Researcher: The target is a PemK/MazF family toxin of a type II toxin-antitoxin system from Hyphomicrobiales.

Target sequence: MICDFADIVVVPFPFTDQPITKRRPAMVFSSTEFNSETGQTVLAMITTAAAGNWPNDVEIVDTRSAGLDHQSFVRWKMFTLPNQLVLRKVGTLSEGDMNGLRRSTRSSFPACTT

Starting nanobody, numbered sequentially along the chain: EVQLVESGGGLVQPGGSLRLSCAASGSLSLIAGMAWYRQAPGKGRELVAGIIYGTQLVYADSVKGRFTISRDNAKNTLYLQMNSLRPEDTAVYYCAFLKLDREKERVYRYWGQGTLVTVSS

Here is the predicted structure of the unmutated complex.
Amino acid sequence: MICDFADIVVVPFPFTDQPITKRRPAMVFSSTEFNSETGQTVLAMITTAAAGNWPNDVEIVDTRSAGLDHQSFVRWKMFTLPNQLVLRKVGTLSEGDMNGLRRSTRSSFPACTT
Amino acid sequence: EVQLVESGGGLVQPGGSLRLSCAASGSLSLIAGMAWYRQAPGKGRELVAGIIYGTQLVYADSVKGRFTISRDNAKNTLYLQMNSLRPEDTAVYYCAFLKLDREKERVYRYWGQGTLVTVSS
Repeated sequence: MICDFADIVVVPFPFTDQPITKRRPAMVFSSTEFNSETGQTVLAMITTAAAGNWPNDVEIVDTRSAGLDHQSFVRWKMFTLPNQLVLRKVGTLSEGDMNGLRRSTRSSFPACTT
Repeated sequence: EVQLVESGGGLVQPGGSLRLSCAASGSLSLIAGMAWYRQAPGKGRELVAGIIYGTQLVYADSVKGRFTISRDNAKNTLYLQMNSLRPEDTAVYYCAFLKLDREKERVYRYWGQGTLVTVSS
């Protein structure tokens, strides 16, 4: 499926020591145009653990708009997968959370200074 | 619909090396992961190393720095280079390909027959 920047999606997480494959939320970082043209989607990990060594985690304050059930953070642990491995869209970041995302992006990615 | 054939197992002394191969054939679309698992006598099957989404590498802590997973996309072959082998690495090693069924939103594991690695003096 083709998604857009700030969409919250579910992706398969195939490597567990359990028989049942887990599914994980992620935030789409790449634009619809990029995703459509390349056949690939760039994603940032969503985690429930605020503590850790990762700088500039973005709290998702409006979890309902994001389609999330628990306190969650966007972590700048990025990965890319083929569009057909994106299972479904569950929400989108609210405008308030977009402001937090923009601040973290400017801090984490110097090319995004404006 | 995915067929996997492992090779490269055998008897080796501690500190030695082996290279496992897994040739894949059949319907290889929607592969979410490729991995090596192992099963020692009397134990469950455990993940050794994997490739997620075609690029992200995962290793069990017990093999980090000693084992290297890789693939050759042109040959549809998955490899496991095993260096500095220890007696506790003795196991049957299984290749697995993990294929997404989009309709069910499930990843199904396809297994090879296994190849025995014995590390003993």

Modeller: The structures and binding effects, however plausible, are computed rather than measured.

Researcher: How does aspartate in place of the binder's Leu98 alter recognition of the target?

Modeller: Predicted recognition improves. Leu98, in CDR3, rests against the target's Pro14 and Phe15. Aspartate still touches Pro14 and adds a hydrogen bond to the Phe15 backbone, probably supplying a polar partner that leucine cannot offer this loop. This variant becomes the reference.

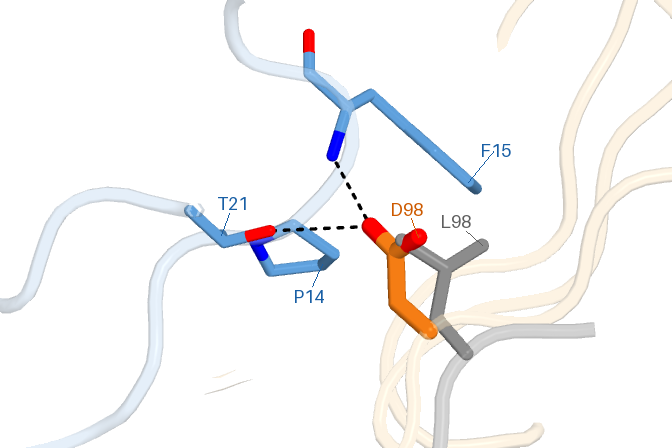
Aspartate in place of Leu98 beside the target's Pro14 and Phe15, with the old side chain gray, the new one orange and target residues blue. Each close-up shows one of several predicted models, with close polar atoms joined by dashes; the description keeps to bonds found in a majority of the models.

Researcher: How would methionine in place of the binder's Gly33 change the interaction?

Modeller: It likely wouldn't change it, by the predictions. Gly33, in CDR1, only grazes the target's Pro14 and Phe15. Methionine reaches Pro14, but the binder's Asp98 loses its hydrogen bond and Ala35 loses contact with Phe15. Gains and losses may cancel, and glycine stays.

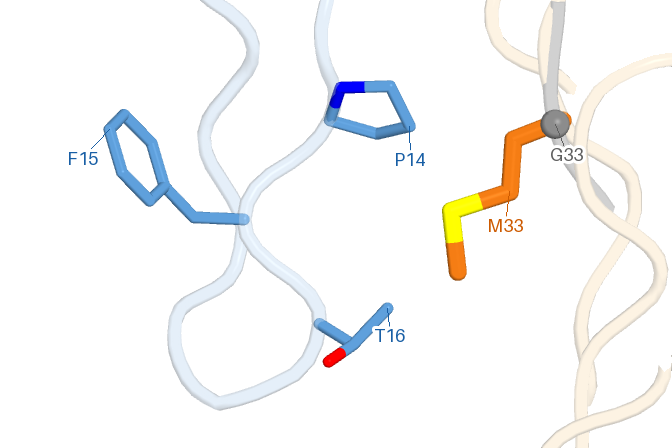
Methionine in place of Gly33, with the target's Pro14, Phe15 and Thr16.

Researcher: Do alanine in place of Arg106 and proline in place of Val107, both in the binder's CDR3, confer improved recognition?

Modeller: Yes, predicted recognition improves greatly. Arg106 has no steady contact, whereas alanine meets the target's Lys22. Proline keeps valine's contact with the target's Pro12 and trades Thr21 for Lys22. The backbone of the binder's Lys104 also gains a hydrogen bond to the target's Arg23. Proline may stiffen the loop, and removing arginine may ease repulsion near these basic residues, but the two effects cannot be separated. Both mutations enter the reference.

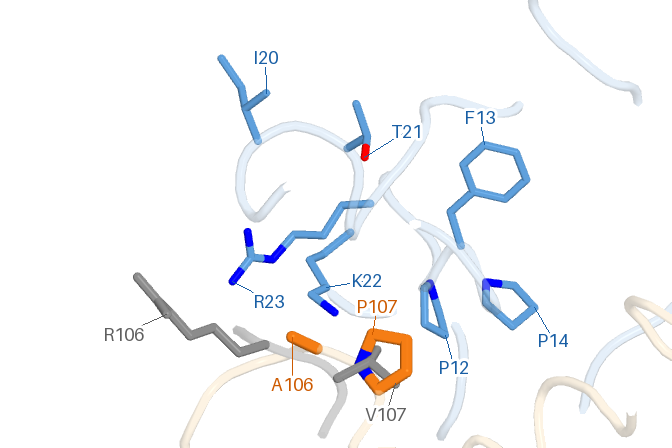
Alanine in place of Arg106 and proline in place of Val107, with the target's Pro12, Thr21, Lys22 and Arg23.

Researcher: Does phenylalanine in place of the binder's Tyr53 favour binding or disfavour it?

Modeller: It disfavours it in the model. This CDR2 tyrosine lies against the target's Pro14, Phe79 and Leu81 and hydrogen-bonds to the Pro12 backbone. Phenylalanine keeps the nonpolar contacts and adds the target's Phe13, but lacks the hydroxyl. Losing that hydrogen bond probably outweighs the extra packing, so tyrosine stays.

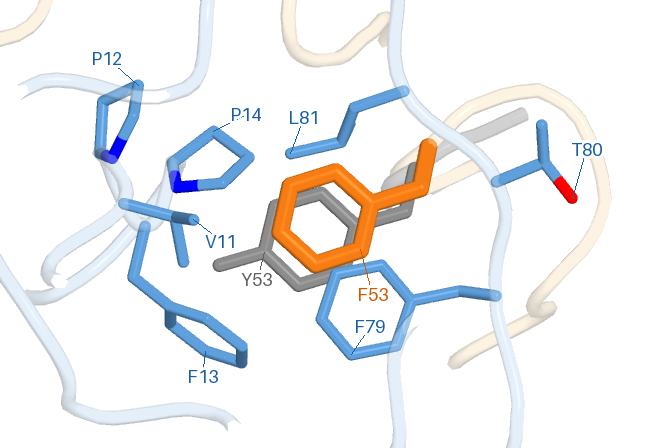
Phenylalanine in place of Tyr53, with the target's Pro12, Phe13, Pro14, Phe79 and Leu81.

Researcher: Does valine in place of the binder's Ala32 reduce affinity?

Modeller: No, predicted affinity increases. In the reference, this CDR1 alanine touches only the target's Pro14. Valine also reaches Pro12, Phe13 and Leu85, suggesting that its extra methyl groups fill spare room on a hydrophobic surface. The binder's Leu47 and Val58 come against the target's Phe15 too. Valine is carried forward.

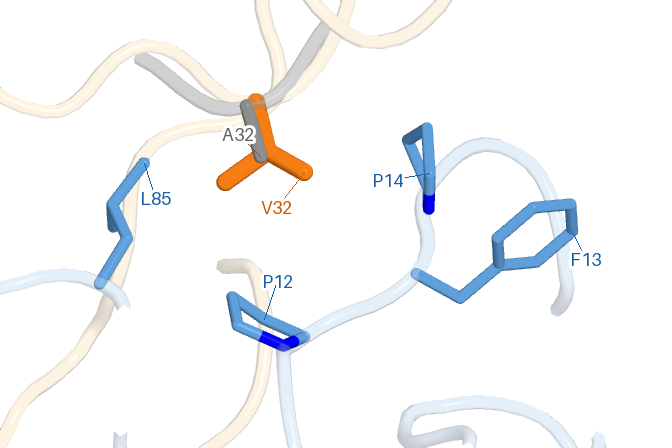
Valine in place of Ala32, with the target's Pro12, Phe13, Pro14 and Leu85.

Researcher: With asparagine in place of Ile51 and isoleucine in place of Leu100, does the binder become less sticky toward the target?

Modeller: Yes, it is predicted to be much less sticky. Position 51, in CDR2, hardly meets the target either way, and CDR3's Ile100 retains leucine's contacts with the target's Pro12, Leu85 and Leu87. The binder's Val32 and Asp98 lose some packing, but the contacts don't explain so large a drop or show which mutation causes it. Neither is kept.

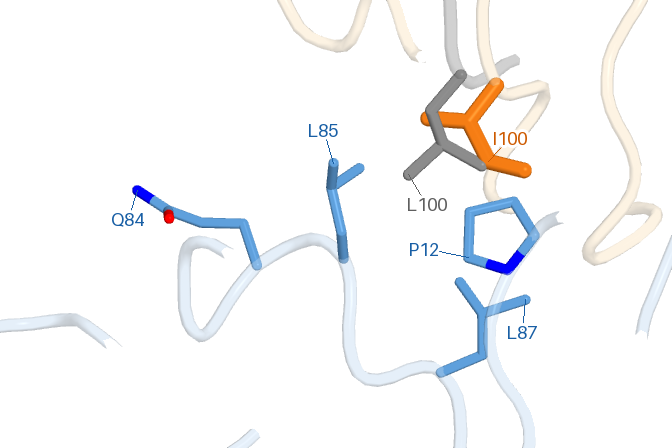
Isoleucine in place of Leu100, with the target's Pro12, Leu85 and Leu87.

Researcher: How does isoleucine in place of the binder's Arg109 alter recognition?

Modeller: Modelled recognition worsens. This CDR3 arginine lies against the target's Phe15 and forms a salt bridge with Asp17. Isoleucine, shorter and uncharged, makes no lasting contact, and the binder's Leu47 and Val58 also leave Phe15. Both reach and charge seem useful here, so arginine stays.

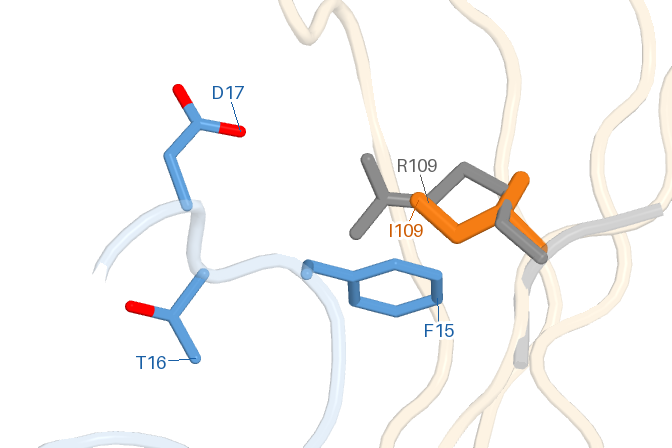
Isoleucine in place of Arg109, with the target's Phe15, Thr16 and Asp17.

Researcher: How would glutamine in place of the binder's Gly33, with leucine in place of its Gly50, change the interaction?

Modeller: It is expected to weaken it severely, with no reliable bound arrangement emerging. Both glycines, in CDR1 and CDR2, skim the target's Phe15, so added side chains might crowd it. Methionine is tolerated at 33, however, so size there cannot be the whole explanation. Both glycines remain.

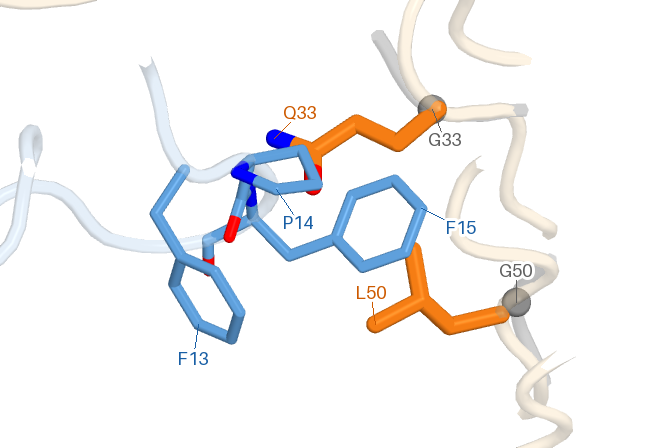
Glutamine in place of Gly33 and leucine in place of Gly50, laid onto the reference's pose beside the target's Phe13, Pro14 and Phe15.

Researcher: Does asparagine in place of the binder's Ala35 confer improved recognition?

Modeller: No, predicted recognition worsens sharply, and the binder's position becomes uncertain. Ala35, at the end of CDR1, sits against the target's Phe15. A larger, polar amide probably suits that aromatic ring less well than a small methyl group does. Alanine stays.

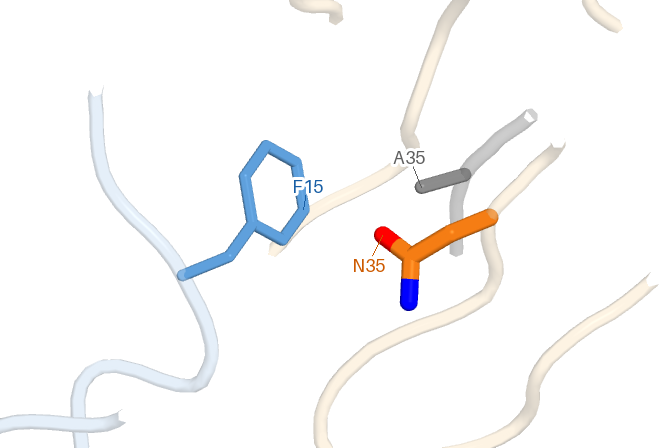
Asparagine in place of Ala35, with the target's Phe15.

Researcher: Does lysine in place of the binder's Asp98 favour binding or disfavour it?

Modeller: It strongly disfavours it in the model, which finds no convincing complex. Aspartate nestles against the target's Pro14 and Phe15 and can accept a hydrogen bond from the backbone. Lysine's long, positive side chain cannot accept one and may be hard to accommodate. The reference stands.

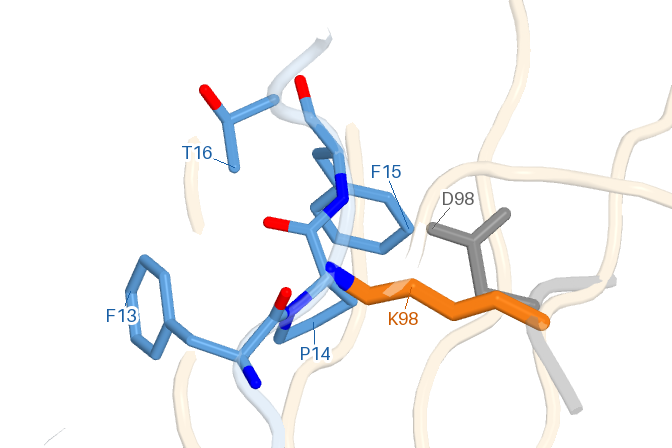
Lysine in place of Asp98, laid onto the reference's pose beside the target's Pro14, Phe15 and Thr16.

Researcher: Do isoleucine in place of the binder's Leu30 and tryptophan in place of its Ile52 reduce affinity?

Modeller: Yes, predicted affinity falls steeply, without a dependable pose. In the reference, CDR1's Leu30 touches the target's Gln84 and Leu85, while CDR2's Ile52 covers Phe13, Pro14 and Phe15. Tryptophan could be too bulky against that loop, though the changed branching at 30 may also matter. Neither is adopted.

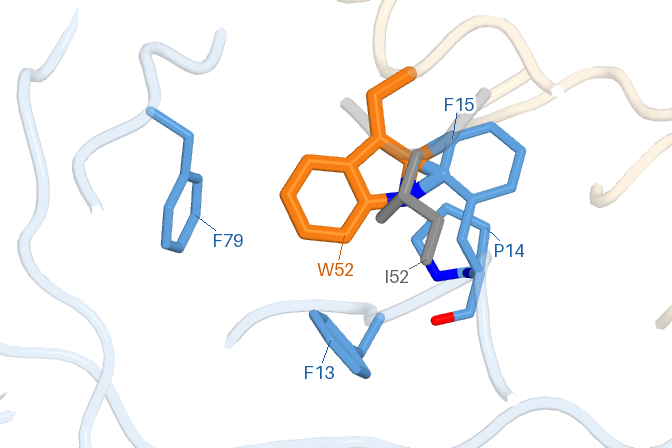
Tryptophan in place of Ile52, with the target's Phe13, Pro14, Phe15 and Phe79.

Researcher: With tryptophan in place of Tyr53 and alanine in place of Arg109, does the binder become less sticky?

Modeller: Yes, less sticky, according to the predictions. Tryptophan keeps a hydrogen bond to the target's Pro12 backbone and extends to Val11, Arg24 and Met45. Alanine gives up the target's Phe15 and the Asp17 salt bridge. That loss may be responsible, as it seems to be with isoleucine at 109, but tryptophan's own effect remains unknown. The reference is retained.

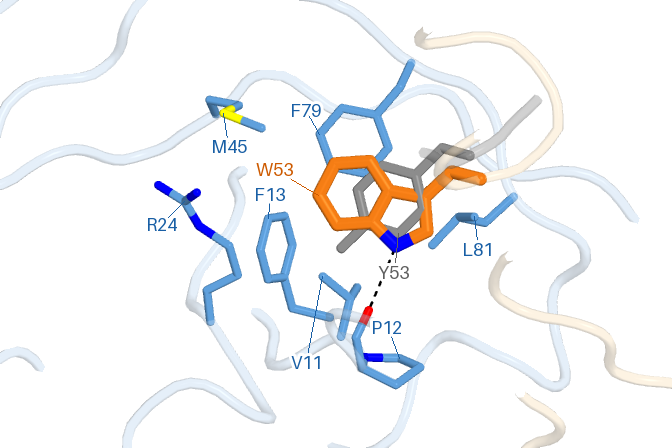
Tryptophan in place of Tyr53, with the target's Val11, Pro12, Arg24, Met45, Phe79 and Leu81.

Researcher: How does arginine in place of the binder's Tyr53 alter recognition?

Modeller: Computed recognition worsens greatly, and no trustworthy pose appears. Arginine can donate hydrogen bonds, but would put a positive charge among the target's Phe13, Phe79 and Leu81, near Arg24. The site appears to prefer an aromatic ring, and tyrosine stays.

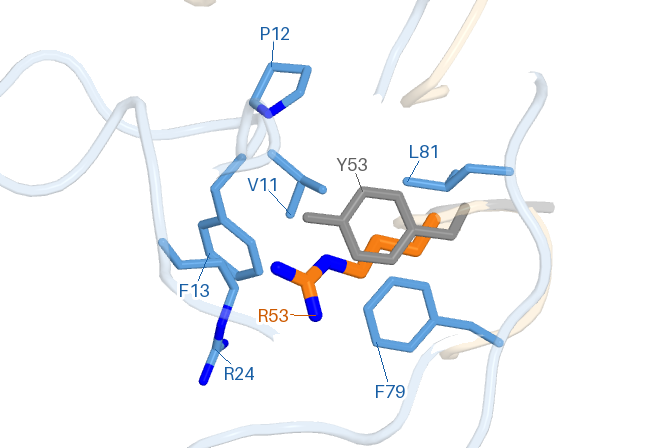
Arginine in place of Tyr53, laid onto the reference's pose beside the target's Phe13, Arg24, Phe79 and Leu81.

Researcher: How would phenylalanine in place of the binder's Asp98 change the interaction?

Modeller: It would weaken it, the model suggests. The ring still touches the target's Pro14 and Phe15, but the backbone hydrogen bond disappears. As with leucine, nonpolar contact seems a poorer match than aspartate's carboxylate, which is kept.

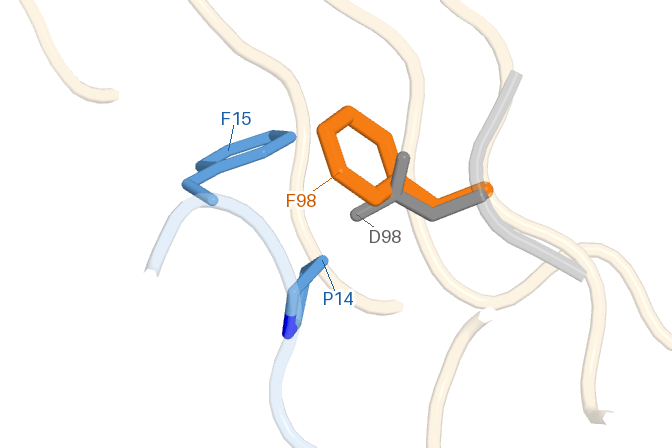
Phenylalanine in place of Asp98, with the target's Pro14 and Phe15.

Researcher: Do isoleucine in place of the binder's Leu30 and leucine in place of its Gly33 confer improved recognition?

Modeller: No, predicted recognition is far poorer, with no settled placement. Isoleucine might disturb the contact with the target's Gln84 and Leu85, or leucine might fit beside Pro14 less easily than flexible methionine. Isoleucine at 30 has not appeared alone, so the cause stays open. Both are dropped.

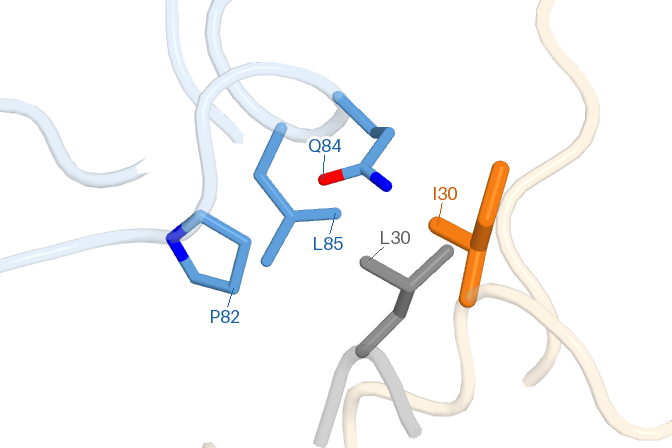
Isoleucine in place of Leu30, with the target's Pro82, Gln84 and Leu85.

Researcher: Does arginine in place of the binder's Tyr53, together with glutamate in place of its Pro107, favour binding or disfavour it?

Modeller: The pair heavily disfavours predicted binding and leaves the pose unresolved. Proline's ring, which meets the target's Pro12 and Lys22, is gone. Arginine at 53 does comparable damage alone, so we learn only that glutamate doesn't rescue it. The reference is unchanged.

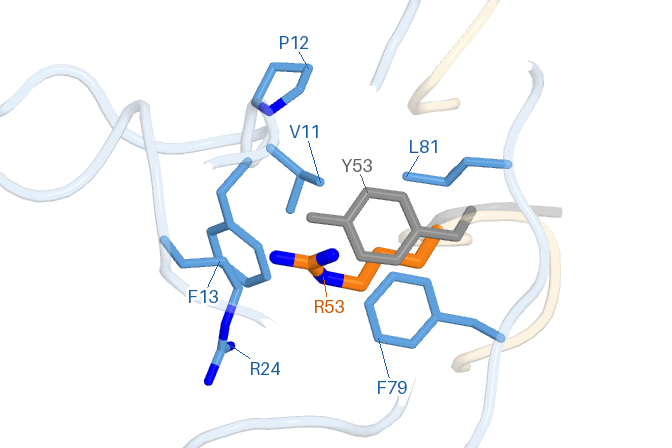
Arginine in place of Tyr53, laid onto the reference's pose beside the target's Pro12, Phe13, Phe79 and Leu81.

Researcher: Do isoleucine in place of the binder's Gly33 and valine in place of its Glu105 reduce affinity?

Modeller: Yes, modelled affinity drops markedly, and the binder cannot be placed with confidence. CDR3's Glu105 forms a salt bridge with the target's Arg88 and a backbone hydrogen bond to Arg23. Valine cannot supply the charge, while branched isoleucine may crowd the target's Pro14. Either could contribute, and neither is kept.

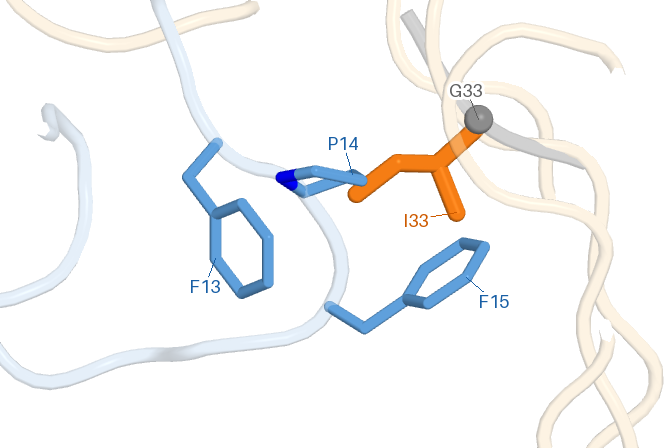
Isoleucine in place of Gly33, laid onto the reference's pose beside the target's Phe13, Pro14 and Phe15.

Researcher: With threonine in place of Pro107, does the binder become less sticky?

Modeller: Yes, far less sticky in the prediction. Threonine only brushes the target's Pro12 and loses Lys22, as does the binder's neighbouring Ala106. Proline's ring probably provides both a contact surface and a backbone shape that positions the loop. It stays.

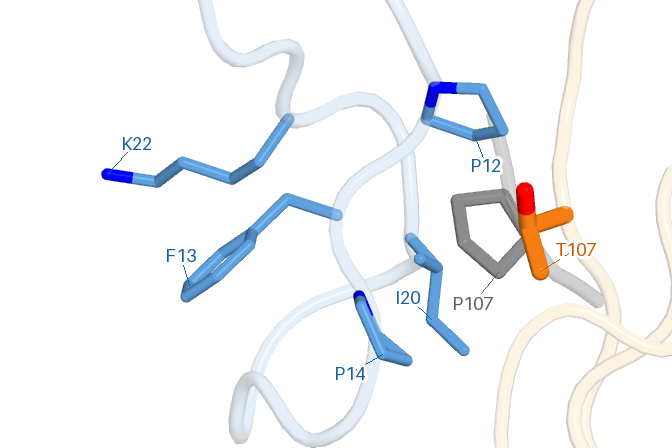
Threonine in place of Pro107, with the target's Pro12 and Lys22.

Researcher: How does leucine in place of the binder's Ile51 alter recognition?

Modeller: Predicted recognition is essentially unchanged. Both side chains make only marginal contact with the target's Phe15, which may explain why this conservative hydrophobic swap matters little. Isoleucine remains.

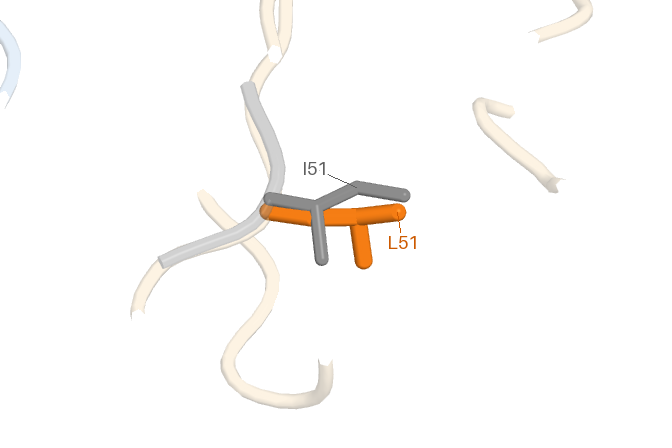
Leucine in place of Ile51, with no target residue close enough to be drawn.

Researcher: Which design is best overall?

Modeller: The one with valine in place of Ala32, aspartate in place of Leu98, alanine in place of Arg106 and proline in place of Val107. It is predicted to bind far better than the start, with a confidently modelled interface.

Its sequence is: EVQLVESGGGLVQPGGSLRLSCAASGSLSLIVGMAWYRQAPGKGRELVAGIIYGTQLVYADSVKGRFTISRDNAKNTLYLQMNSLRPEDTAVYYCAFDKLDREKEAPYRYWGQGTLVTVSS

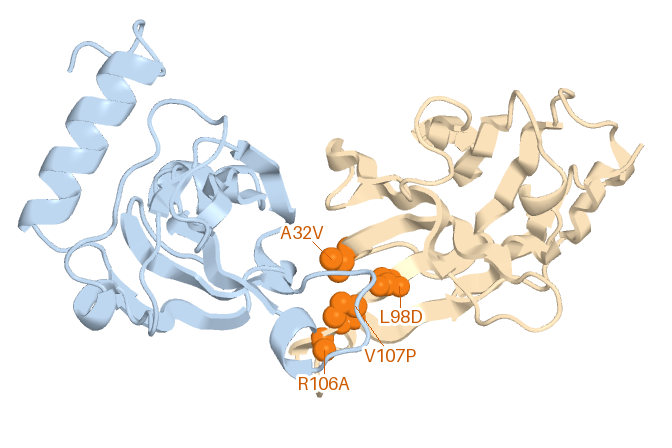
The whole final complex, target pale blue and binder pale orange, with side chains that differ from the start as orange spheres.

Researcher: What does this target want from a binder?

Modeller: The predictions favour a close nonpolar fit around the target's Pro12 to Phe15, provided by the binder's Val32, small Ala35 and Ile52, with Leu30 and Leu100 covering the target's Leu85. They favour hydrogen bonds to that loop's backbone from a short acidic residue at binder position 98 and a hydroxyl-bearing aromatic at 53. In CDR3, they favour proline at 107 with alanine beside it, and Arg109 opposite the target's Asp17. Glu105 pairs with the target's Arg88, though its own contribution is not isolated.

They argue against positive charge at binder positions 53 and 98, asparagine at 35, threonine at 107, and giving up a hydrogen bond or salt bridge for a nonpolar side chain. Added bulk at 33, 50 or 52 brings no predicted gain and looks risky, although the large losses there all come from paired mutations.